# Reading side-chain replacements in a minibinder against a FlgN family protein

The starting design is a 64-residue minibinder with two helices joined by a loop. Its target is a FlgN family protein from Pelosinus, and modelling cannot confidently say how the binder sits on it.

Target: MQQEDKELLFIKHYSNLQRLSIEQLNAIKEEKLNMATELVAQKQIIMESIMSLQGEFDIDHCKPEIKDKLKELFSQITVSENESQQILNDNCSSITKKMMAGRKEIAIQQAYENHSFHGNGIKLNIMK

Starting design: MSEELRRALEEARDFFRRAMDKLEEVEGRDATPEEIEEYIELALKGLMFSVEEQREALEILEEA

All structures and binding effects here are computed rather than measured, and may be mistaken. Each mutant is made from, and compared with, the best design so far, called the baseline. Replacements always refer to the binder.

## Leu61Phe

Leu61, near the end of helix 2, has no reliable contacts to inspect. Assessed with Leu61Phe, the binder is predicted to underperform the baseline. Its placement remains uncertain, so contacts cannot explain the decline, and leucine stays.

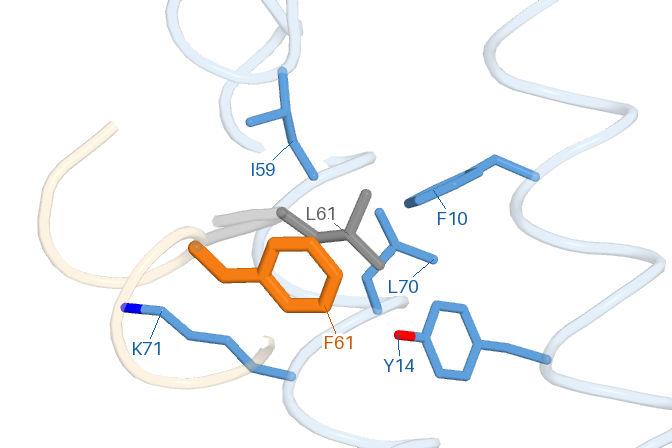
Leu61Phe, with the old binder laid onto the new pose, shows the old side chain in gray, the new in orange, and target Phe10, Tyr14, Ile59, Leu70 and Lys71 in blue. Dashes in these pictures mark polar contacts in a single prediction; the discussion ignores those that don't recur across predictions.

## Ser2Tyr and Leu47Tyr

Ser2 lies in helix 1 and Leu47 in helix 2, both without known partners. Per the model, binding after these replacements moves downward. The tyrosines bring no dependable pose, and neither is kept.

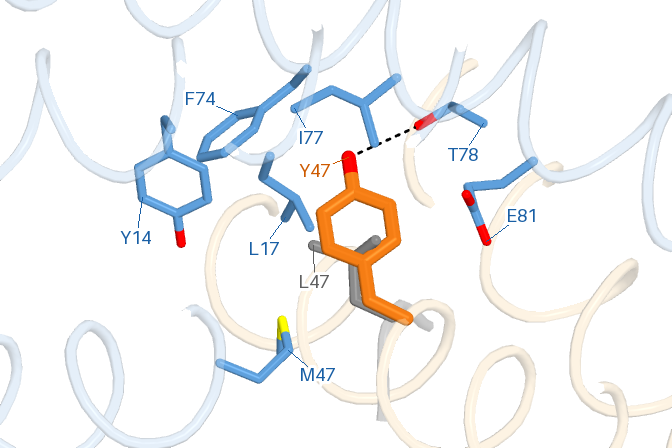
Leu47Tyr among target Tyr14, Leu17, Met47 and Phe74.

## Phe16Ser and Val51Leu

Phe16 in helix 1 and Val51 in helix 2 likewise have no established contacts. With Phe16Ser and Val51Leu, the binder is predicted to grip the target far better.

A defined pose emerges. Leu51 rests against target Lys43, Gln44 and Met47, while Ser16 only grazes target Thr78. The longer leucine may fill a gap, or losing the phenyl ring may relieve crowding; the effects cannot be separated. Both replacements enter the baseline.

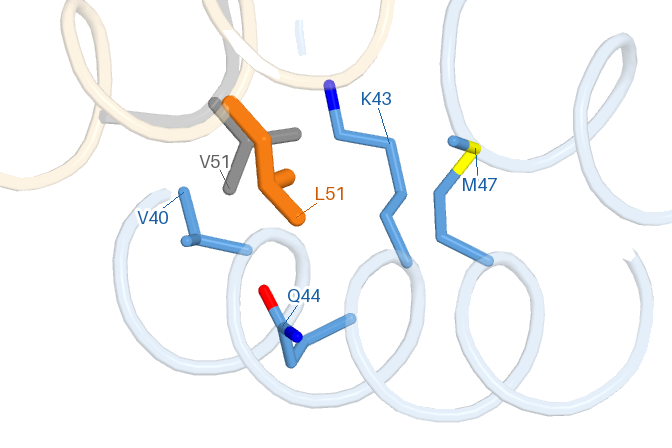
Val51Leu beside target Val40, Lys43, Gln44 and Met47.

## Leu44Ser

Leu44, in helix 2, lies against target Ile50 and Gln54. Leu44Ser makes predicted binding far weaker. The pose becomes uncertain, probably because a small polar serine cannot cover the surface that leucine buries. Leucine stays.

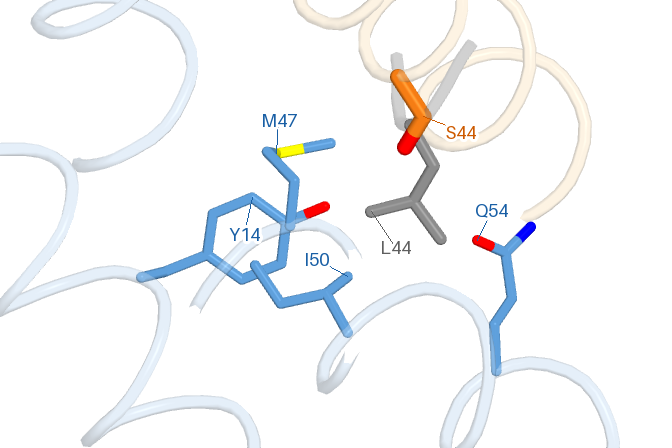
Leu44Ser near target Tyr14, Met47, Ile50 and Gln54.

## Arg13Ile

Arg13, in helix 1, hydrogen-bonds to target Gln86. Built from the baseline, the Arg13Ile mutant is modelled as the far weaker binder and is dropped. It has no reliable pose, plausibly because isoleucine lacks both arginine's reach and its hydrogen-bonding side chain.

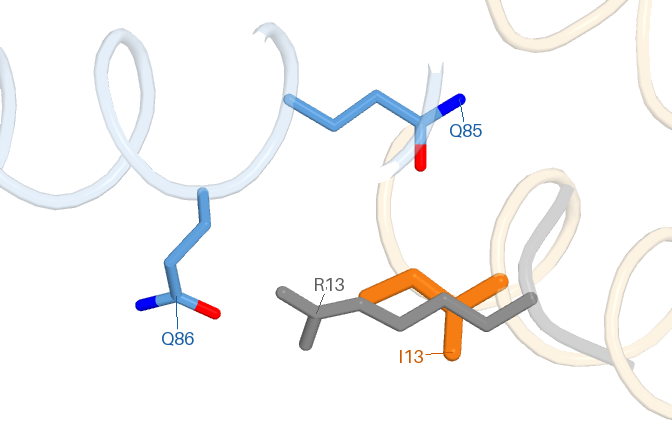
Arg13Ile beside target Gln85 and Gln86.

## Leu51Ile

Leu51 touches target Lys43, Gln44 and Met47. In the computational screen, Leu51Ile is predicted to leave binding about unchanged. Isoleucine meets the same residues, suggesting that this patch accepts either branching pattern in a nonpolar side chain of this size. The baseline keeps leucine.

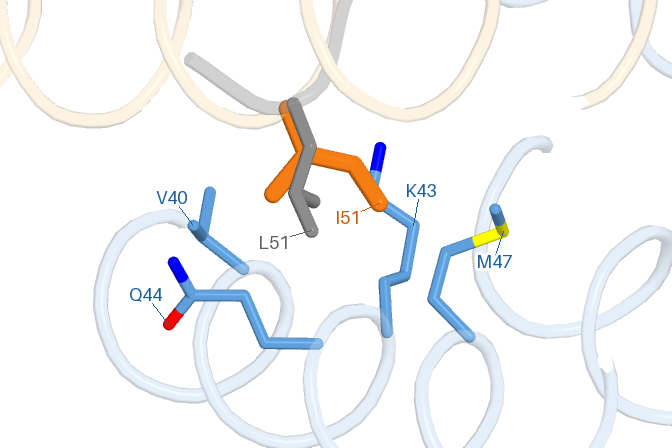
Leu51Ile with target Val40, Lys43, Gln44 and Met47.

## Ala64Glu

Ala64, at the binder's C-terminus, leans on target Ile95. Assessed with Ala64Glu, the binder is expected to underperform the baseline. Glutamate keeps that contact, so the cost may come from placing extra charge beside a hydrophobic side chain. Alanine stays.

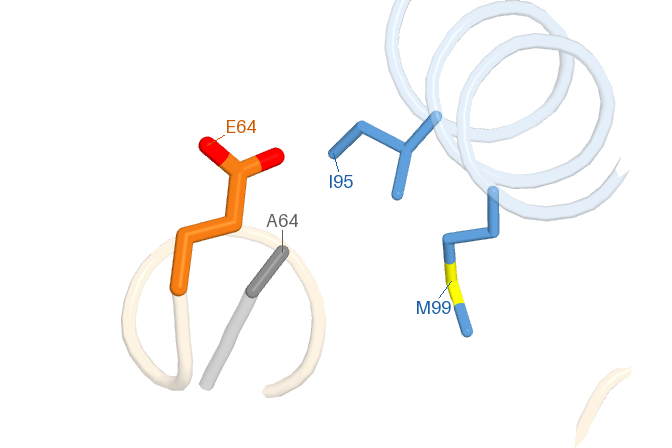
Ala64Glu near target Ile95 and Met99.

## Arg13Leu and Leu47Met

Arg13 bonds to target Gln86, while Leu47 sits against target Met47 and Phe74. Per the model, binding after these replacements moves sharply downward, and both are discarded. No clear pose remains. Losing arginine's hydrogen bond could suffice, as Arg13Ile suggests, so the methionine's own effect is unknown.

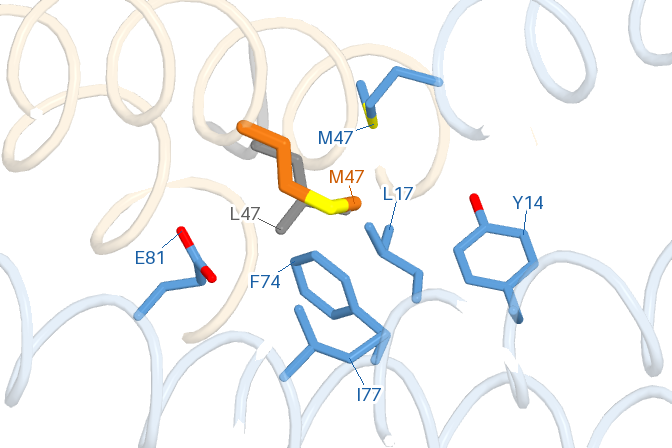
Leu47Met among target Tyr14, Leu17, Met47 and Phe74.

## Met1Gln and Ala43Val

Met1, at the N-terminus, makes no lasting target contact; Ala43, in helix 2, touches target Phe74. With Met1Gln and Ala43Val, the binder is predicted to grip far worse. Its placement turns uncertain. Valine may crowd the target's aromatic ring, although the pairing prevents firm blame. Neither is kept.

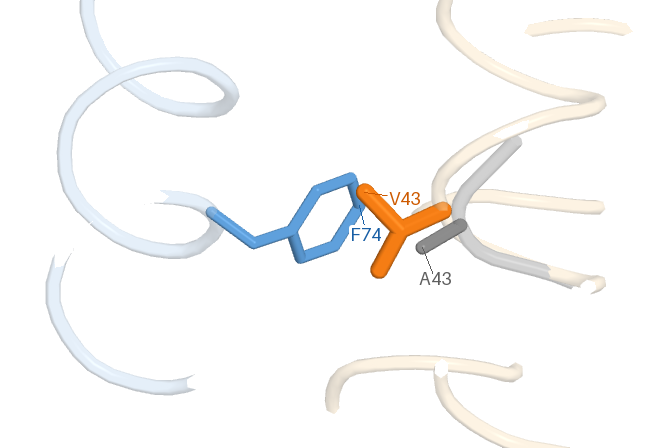
Ala43Val beside target Phe74, with the mutant laid onto the earlier design's pose.

## Gln54Met and Leu61Pro

In helix 2, Gln54 hydrogen-bonds to target Lys43 and Glu81 and touches target Leu88. Binder Leu61 meets target Leu33, Asn91 and Cys92. Together, Gln54Met and Leu61Pro make computed binding weaker.

The binder sits differently, with Met54 against target Gln54, Ile59 and Phe74, and Pro61 lacking a steady partner. Methionine cannot reproduce glutamine's hydrogen bonds, and proline tends to break helices, so either could contribute. The baseline stands.

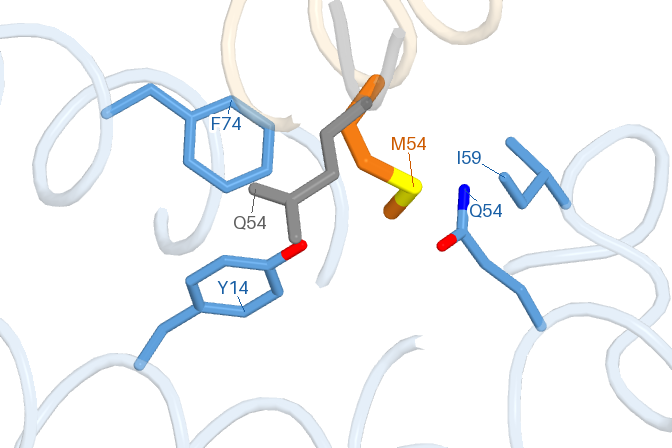
Gln54Met near target Tyr14, Gln54, Ile59 and Phe74, with the old binder laid onto the new pose.

## Ala19Leu

Ala19, in helix 1, contacts target Phe74. Built from the baseline, the Ala19Leu mutant is predicted to be the far stronger binder.

Leu19 itself only brushes target Phe74 and Thr78, but other contacts shift. Binder Ser16 gains a hydrogen bond to target Asn82, binder Leu23 reaches target Ser75, and binder Ile40 meets target Phe74 as binder Leu47 leaves it. The benefit may therefore be indirect, with the larger side chain adjusting how the helices settle. Leu19 joins the baseline.

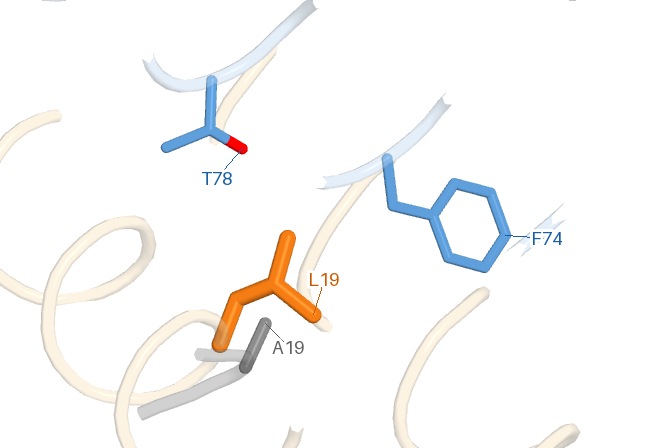
Ala19Leu beside target Phe74 and Thr78.

## Leu5Phe and Glu62Asp

Leu5, in helix 1, touches target Cys92. Glu62, in helix 2, rests on target Leu33 and hydrogen-bonds to target Thr37. In the screen, this pair of replacements is predicted to weaken binding.

Phe5 adds target Asn89, but the shorter Asp62 loses the hydrogen bond and scarcely reaches target Leu33. Elsewhere in the binder, Met1 and Leu44 gain packing, Met48 and Leu58 lose some, and Gln54 loses a hydrogen bond to target Gln24. The losses apparently outweigh the gains, and neither replacement is kept.

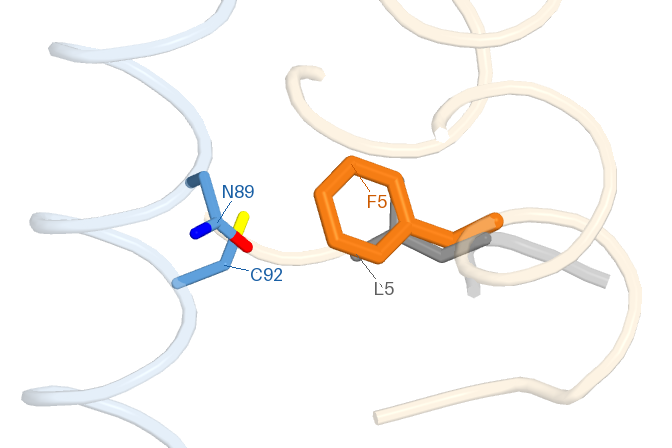
Leu5Phe beside target Asn89 and Cys92.

## Leu61Thr

Leu61 now nestles among target Leu33, Asn91, Cys92 and Ile95. Assessed with Leu61Thr, the binder is predicted to fall far below the baseline. The pose changes and threonine finds no lasting contact, suggesting that leucine's nonpolar bulk helps anchor this end. Leucine stays.

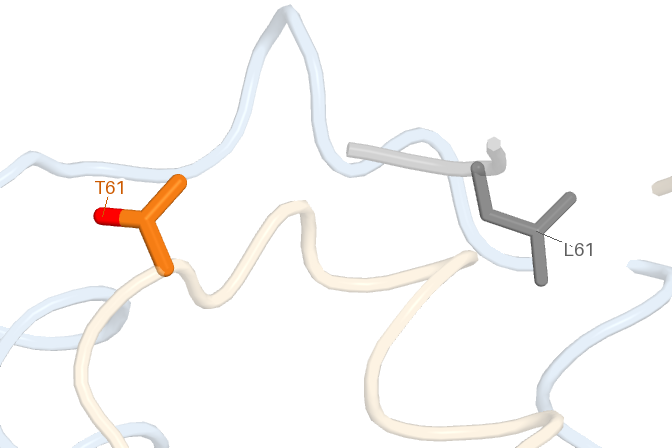
Leu61Thr, with the old binder laid onto the new pose and no target residue close enough to draw.

## Ile36Met

Ile36, early in helix 2, touches target Ile59 and Lys67. Per the model, binding after Ile36Met moves upward. Methionine keeps those partners and adds target Leu70 and Lys71. Its long, flexible side chain probably reaches nonpolar surface that isoleucine cannot, including the hydrocarbon stem of lysine. Met36 is carried forward.

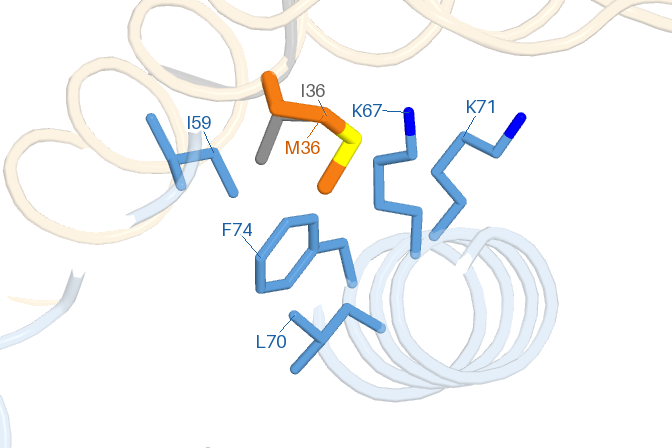
Ile36Met among target Ile59, Lys67, Leu70, Lys71 and Phe74.

## Leu44Ile

In this baseline, Leu44 lies against target Ile50 and Met51. With Leu44Ile, the binder is expected to grip about the same. Isoleucine preserves both contacts, although binder Gln54 loses its bond to target Gln24. Set beside Leu44Ser, this suggests that hydrophobic bulk matters more here than exact shape. Leucine is retained.

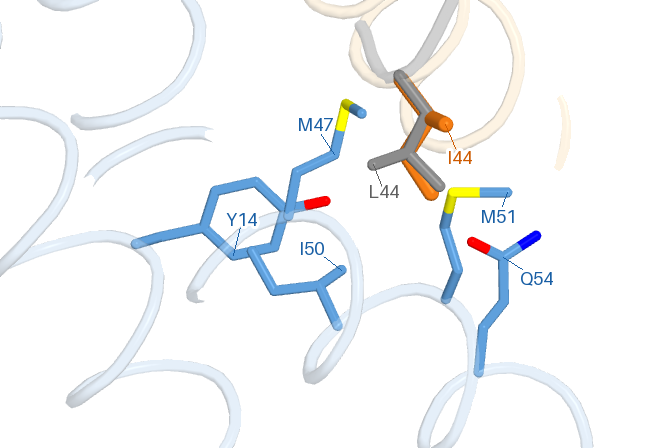
Leu44Ile near target Met47, Ile50, Met51 and Gln54.

## Met36Tyr and Glu62Leu

Met36 contacts target Ile59, Lys67, Leu70 and Lys71, while Glu62 touches target Leu33 and bonds to target Thr37. Met36Tyr and Glu62Leu make modelled binding far weaker, leaving no trustworthy pose. A rigid ring may not fit where methionine does, and leucine cannot supply glutamate's hydrogen bond. Either could be responsible, and both are dropped.

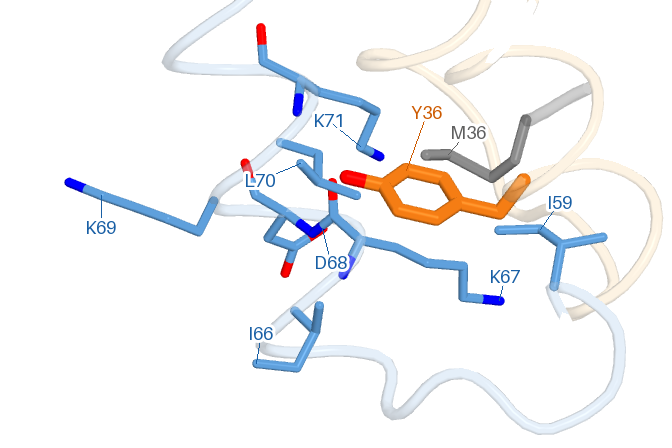
Met36Tyr near target Ile59, Lys67, Leu70 and Lys71, with the mutant laid onto the earlier design's pose.

## Asp30Gly

Asp30, in the connecting loop, forms a salt bridge with target Lys67. Built from the baseline, the Asp30Gly mutant is computed to be the far weaker binder. Glycine makes no steady contact. Losing the charge pair is the likely cause, though a looser loop may add to it. Aspartate stays.

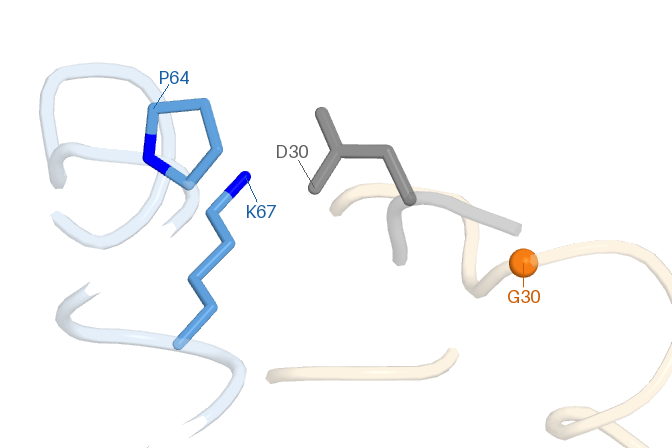
Asp30Gly beside target Pro64 and Lys67.

## The resulting design

The best design overall carries Phe16Ser, Ala19Leu, Ile36Met and Val51Leu. It is predicted to bind far better than the start, through a confidently modelled interface.

Final design: MSEELRRALEEARDFSRRLMDKLEEVEGRDATPEEMEEYIELALKGLMFSLEEQREALEILEEA

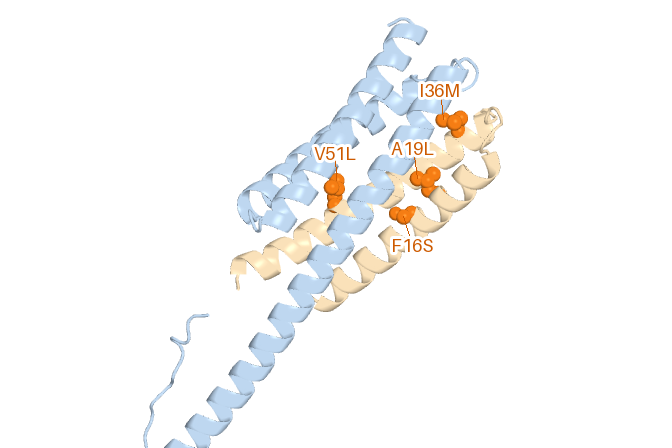
The whole final complex, with the target pale blue, the binder pale orange and side chains that differ from the start as orange spheres.

## What this target wants from a binder

The predictions favor a largely nonpolar face along binder helix 2: flexible methionine at 36, leucine or isoleucine at 44 and 51, and leucine at 61. Around target Phe74, they favor leucine at binder position 19, alongside binder Tyr39, Ile40 and a probably size-limited Ala43.

They also favor keeping polar partners matched, most clearly binder Asp30 with target Lys67 and binder Arg13 with target Gln86. Binder Ser16, Gln54 and Glu62 supply further hydrogen bonds, though none is tested alone.

The models argue against removing those polar groups, placing small polar residues at binder positions 44 or 61, or putting glutamate at 64. Added aromatic rings and proline at 61 also warrant caution, although that evidence comes mostly from paired replacements.